The target is a MarR family DNA-binding transcriptional regulator from Paenibacillus.

Target sequence: MESPLYPIYTSFREVNQTIKRILRTNAEAVGLSHVQFTILRLLKNCPGTNVTELAERMQQTNSSVSVAIEQLVGMGLVDRIRSDEDRRNVKLNLTERGTEKVKLSMNEDSHLYKQLVRILKVPPQEIQNMLDTHQKILDQLNAKEE

Starting minibinder sequence: SDEKLIEMVVKAYKEEGKSPMQAMWVVMFKTGANKEEAKVMADALEKAADESGSKEDQIAVQIIKKRLQ

All structures and outcomes described here were computed, and none was measured in an experiment.

## Design 1: Gln22 to Glu

Changing Gln22 to Glu in the binder's second helix left predicted binding unchanged. Both side chains rested against target Val117, suggesting that a negative charge was tolerated when the shape stayed similar. The starting design remained the baseline.

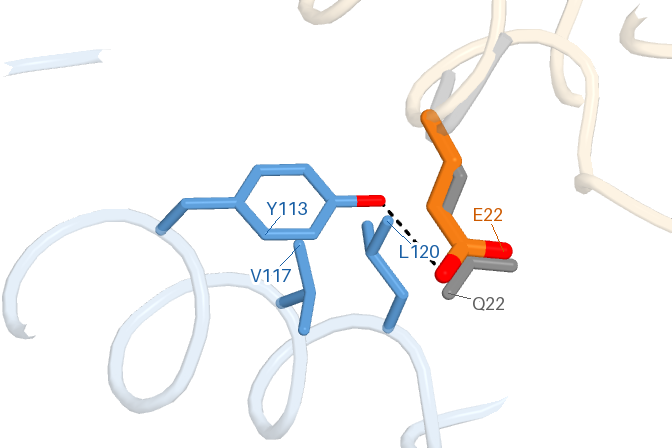
Gln22 to Glu, with the old side chain gray, the new one orange, and target Tyr113, Val117 and Leu120 blue. Dashes in these pictures mark polar contacts in a single prediction; only those that persist from model to model count as bonds in the text.

## Design 2: Val26 to His

With Val26 to His, also in helix 2, the design ranked far lower. Valine had sat against target Glu108 and Tyr113, whereas the variant could not be placed reliably on the target. The larger, polar ring may not have fitted there.

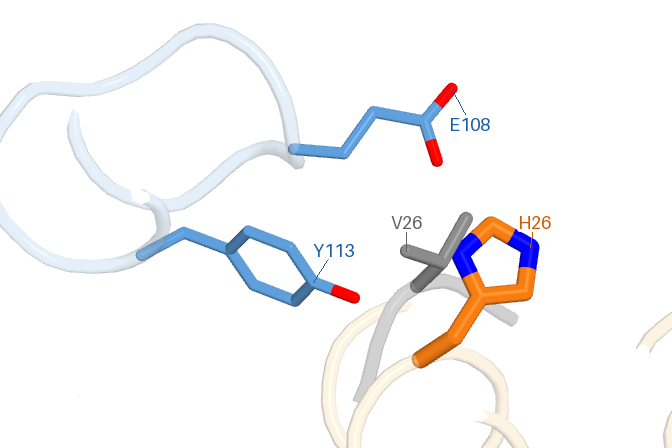
Val26 to His beside target Glu108 and Tyr113.

## Design 3: Gln22 to Lys

Gln22 to Lys was predicted to be strongly deleterious. No dependable complex emerged to compare with glutamine's contact on target Val117. Since glutamate had been tolerated, lysine's extra length or positive charge was a plausible cause.

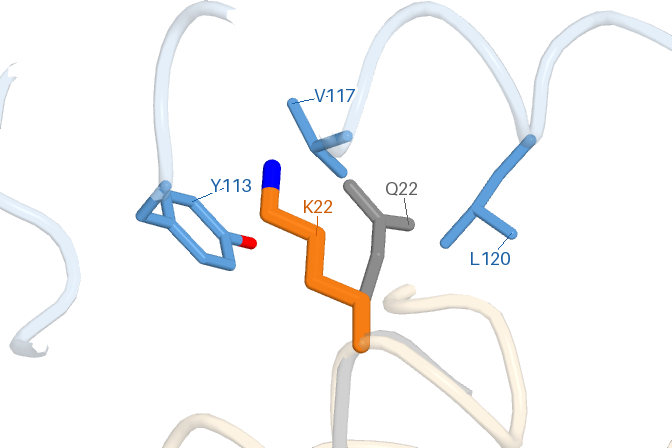
Gln22 to Lys, overlaid on the baseline's pose, with target Tyr113, Val117 and Leu120.

## Design 4: Gln22 to Tyr

Predicted binding was greatly reduced by Gln22 to Tyr. The binder's placement was again uncertain, but a rigid aromatic ring may have been too bulky for the space glutamine occupied beside target Val117.

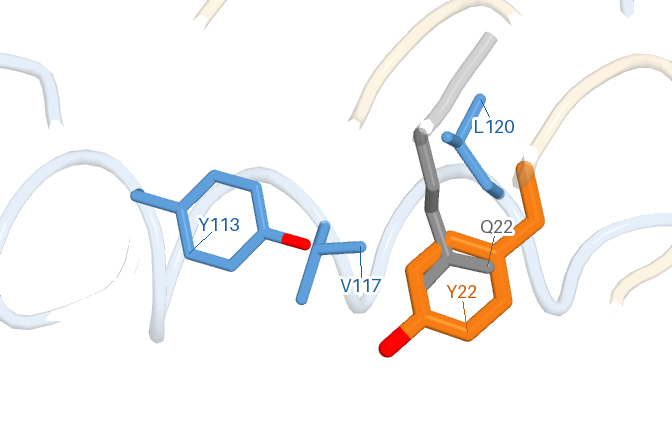
Gln22 to Tyr near target Tyr113, Val117 and Leu120.

## Design 5: Ile63 to Val

Shortening Ile63 to Val in binder helix 4 gave a design that ranked lower. Isoleucine had touched target Ile127 and Gln128, while valine reached only Gln128. The missing methyl group probably cost useful hydrophobic packing.

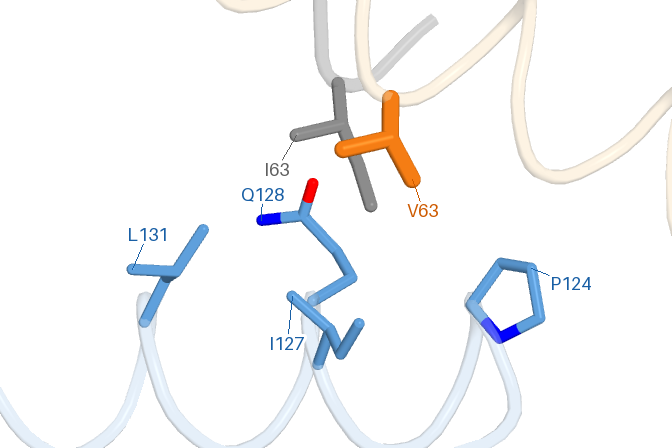
Ile63 to Val with target Pro124, Ile127, Gln128 and Leu131.

## Design 6: Glu56 to Lys

The charge reversal Glu56 to Lys, in helix 4, sharply reduced predicted binding. Glutamate had lain against target Pro124, and the variant had no trustworthy bound arrangement. A positive charge may be unwelcome here, although contact with an uncharged proline did not explain why.

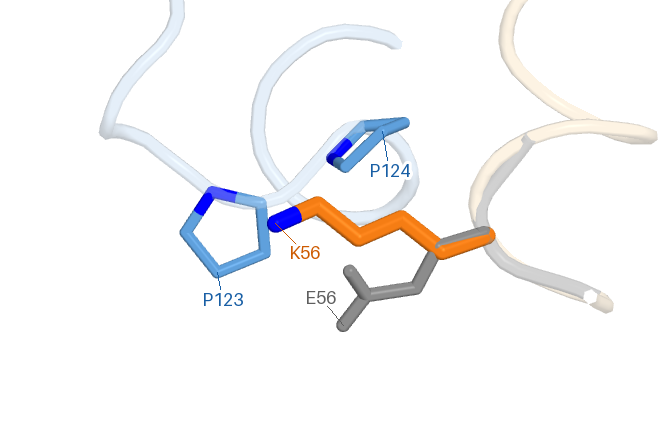
Glu56 to Lys, superimposed on the baseline's pose, beside target Pro123 and Pro124.

## Design 7: Glu56 to Asp

Glu56 to Asp ranked far higher and became the new baseline. Aspartate kept the contact with target Pro124, and binder Gln22 gained one with target Leu120. Carrying the same charge on a shorter side chain may have let the binder settle more snugly, though these modest contact changes did not fully explain so large a gain.

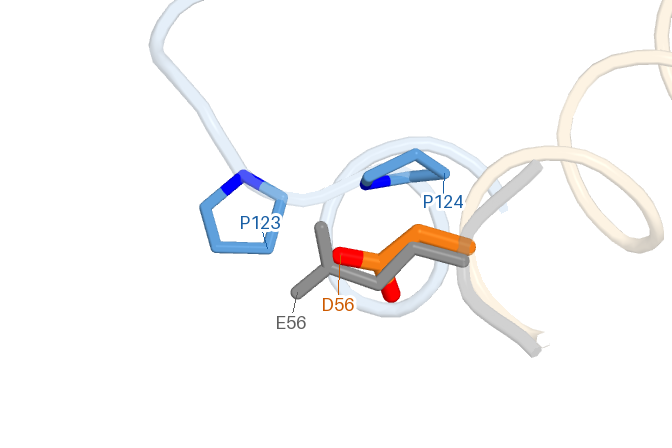
Glu56 to Asp next to target Pro123 and Pro124.

## Design 8: Phe29 to Asn

In helix 2, Phe29 to Asn was predicted to be neutral and was not kept. Phenylalanine had packed against target Val102 and Met106. Asparagine instead touched target Lys103 and Met106 and hydrogen-bonded to the backbone of both.

Elsewhere, binder Gln22 gained a hydrogen bond to target Tyr113 and contact with Val117, while binder Ala33 lost its backbone hydrogen bond to target Lys44. The new interactions may have offset the loss of that bond and of the ring.

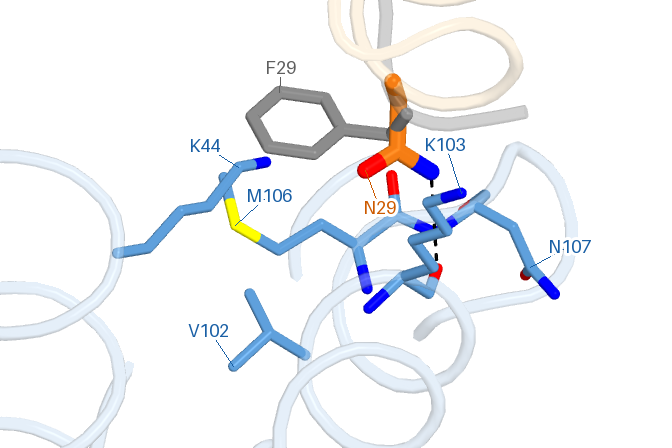
Phe29 to Asn among target Lys44, Val102, Lys103 and Met106.

## Design 9: Ile63 to Phe

Enlarging Ile63 to Phe was predicted to be highly deleterious. Isoleucine had fitted against target Ile127 and Gln128, but the variant could not be positioned with confidence. Together with the valine result, this suggested a site suited to a medium-sized hydrophobic side chain.

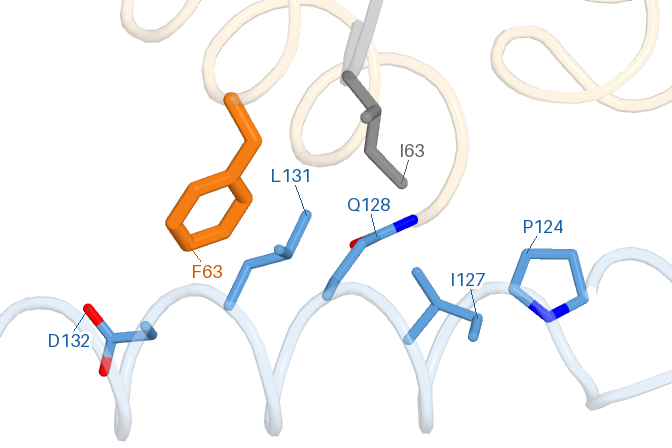
Ile63 to Phe with target Ile127, Gln128, Leu131 and Asp132.

## Design 10: Ala33 to Gly

The loop replacement Ala33 to Gly ranked about level with the baseline, so alanine stayed. Both residues made a backbone hydrogen bond to target Lys44, an interaction that apparently did not need the methyl group.

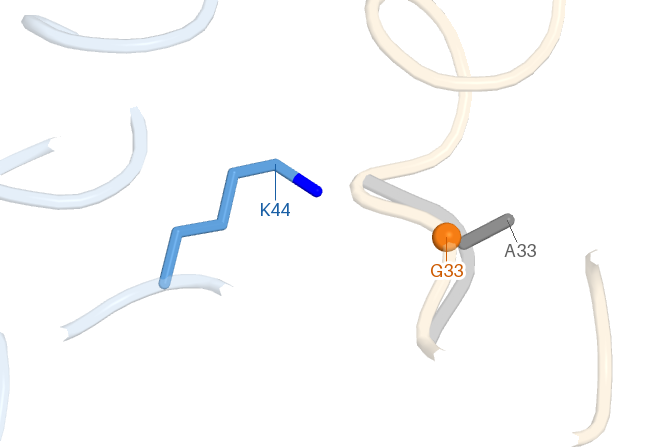
Ala33 to Gly beside target Lys44.

## Design 11: Phe29 to Gln

Predicted binding was reduced with Phe29 to Gln. Glutamine kept the contact with target Met106 and hydrogen-bonded to Lys44, but no longer touched Val102. Binder Gln22 also lost target Leu120, and binder Ala33 lost its bond to Lys44. Being longer than asparagine, glutamine may have held its amide poorly for the backbone bonds that seemed to compensate for the ring.

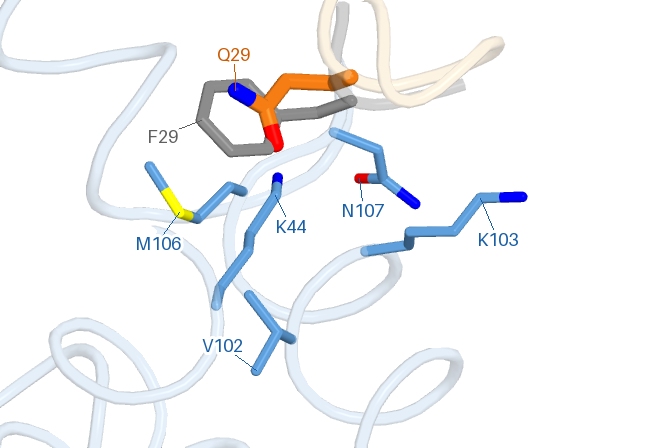
Phe29 to Gln among target Lys44, Val102, Lys103 and Met106.

## Design 12: Ala60 to Leu

Ala60 to Leu, in helix 4, improved predicted binding and joined Asp56 in the baseline. Like alanine, leucine touched target Pro124, but it offered more nonpolar surface to the proline ring. Binder Gln22 gained a hydrogen bond to target Tyr113 and contact with Val117, while binder Ile63 traded target Ile127 for Leu131. The benefit may therefore have come from both local packing and a small shift across the interface.

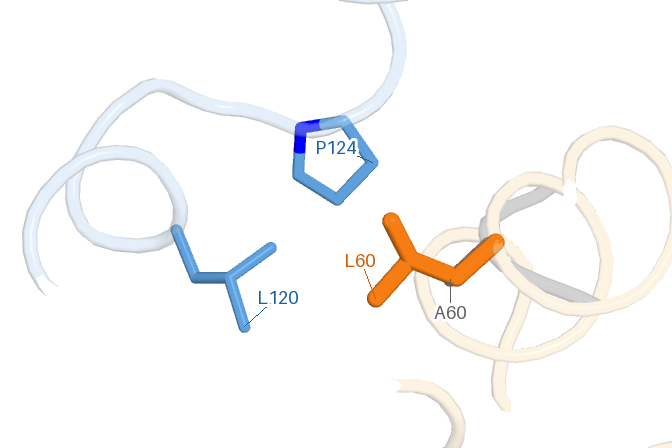
Ala60 to Leu with target Leu120 and Pro124.

## Design 13: Met21 to Gln

The design carrying Met21 to Gln in helix 2 ranked lower. Either residue touched target Leu120, but a polar amide was probably a poorer partner for leucine than methionine's nonpolar side chain. Binder Ile63 regained target Ile127, and binder Ala33 lost its backbone bond to target Lys44.

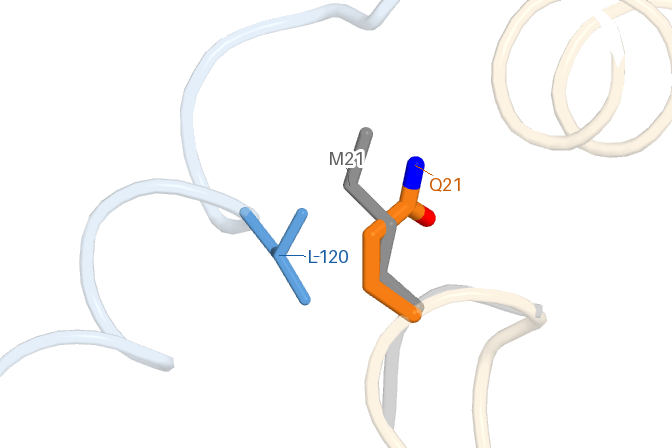
Met21 to Gln against target Leu120.

## Design 14: Gln22 to Tyr

Repeated on the baseline containing Asp56 and Leu60, Gln22 to Tyr again ranked far lower. Glutamine had hydrogen-bonded to target Tyr113 and touched Val117 and Leu120, whereas tyrosine only leaned against Tyr113. Binder Phe29 also lost target Val102, and binder Ala33 its bond to target Lys44, consistent with a bulky ring disturbing the seating of helix 2.

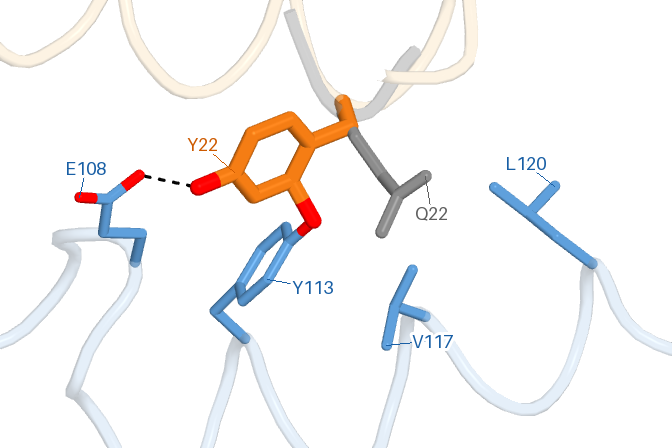
Gln22 to Tyr with target Glu108, Tyr113, Val117 and Leu120.

## Design 15: Ile59 to Val

Trimming Ile59 to Val in helix 4 left predicted binding essentially unchanged, and isoleucine was retained. Valine kept target Pro124 but no longer reached Gln125, and binder Ala33 lost its bond to target Lys44. Neither lost contact appeared essential here.

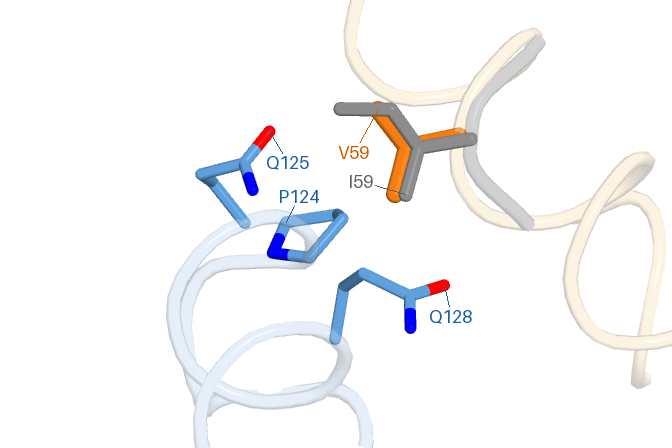
Ile59 to Val near target Pro124, Gln125 and Gln128.

## Design 16: Ile59 to Met

Ile59 to Met was predicted to be deleterious. Both residues touched target Pro124 and Gln125, so the contacts did not explain the drop. The compact, beta-branched shape of isoleucine and valine may suit this site better than a long, flexible chain.

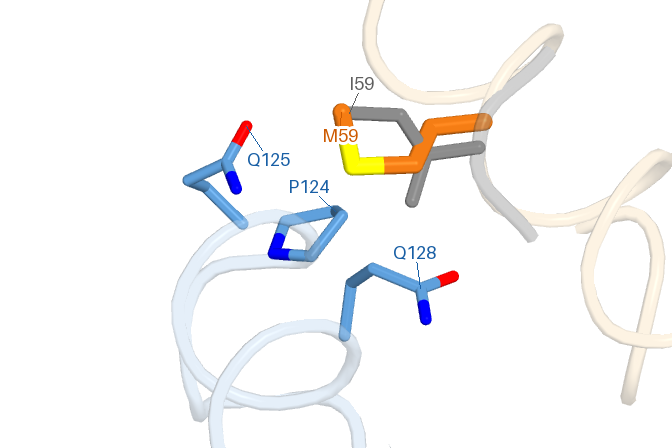
Ile59 to Met near target Pro124, Gln125 and Gln128.

The best design overall combined Glu56 to Asp with Ala60 to Leu. It ranked far higher than the start and had a confidently predicted interface.

Final sequence: SDEKLIEMVVKAYKEEGKSPMQAMWVVMFKTGANKEEAKVMADALEKAADESGSKDDQILVQIIKKRLQ

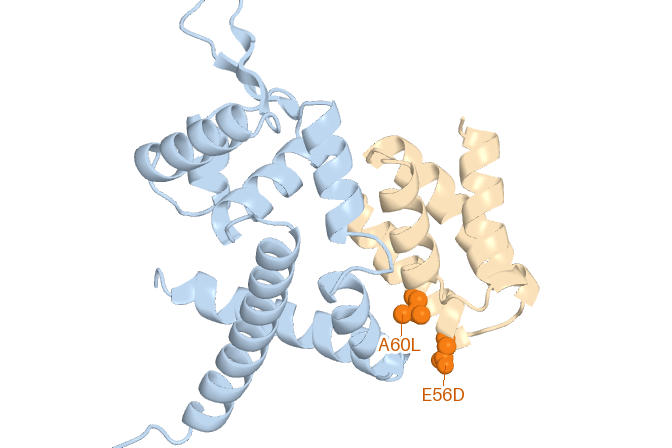
The whole final complex, with the target pale blue, the binder pale orange, and the side chains from Glu56 to Asp and Ala60 to Leu as orange spheres.

For this target, the predictions favored a largely hydrophobic interface carried by binder helices 2 and 4. In helix 2, they preferred nonpolar Met21 against target Leu120, a glutamine-sized residue at 22 near target Tyr113 and Val117, and compact Val26. Position 29 accepted either phenylalanine's packing or asparagine's hydrogen bonds to the target backbone. Binder Trp25 lay against target Leu112, Tyr113 and Leu116 and hydrogen-bonded to the Met106 backbone, while binder Lys18, in a loop, formed a salt bridge with target Glu108. Neither Trp25 nor Lys18 was varied, so their importance remained untested.

In helix 4, the predictions favored short, acidic Asp56, a beta-branched residue at 59 and hydrophobic Leu60, all gathered around target Pro124, with medium-sized Ile63 against target Gln128 and Leu131. They argued against lysine at 22 or 56, the rings of Tyr22, His26 and Phe63, glutamine at 21 or 29, methionine at 59 and valine at 63.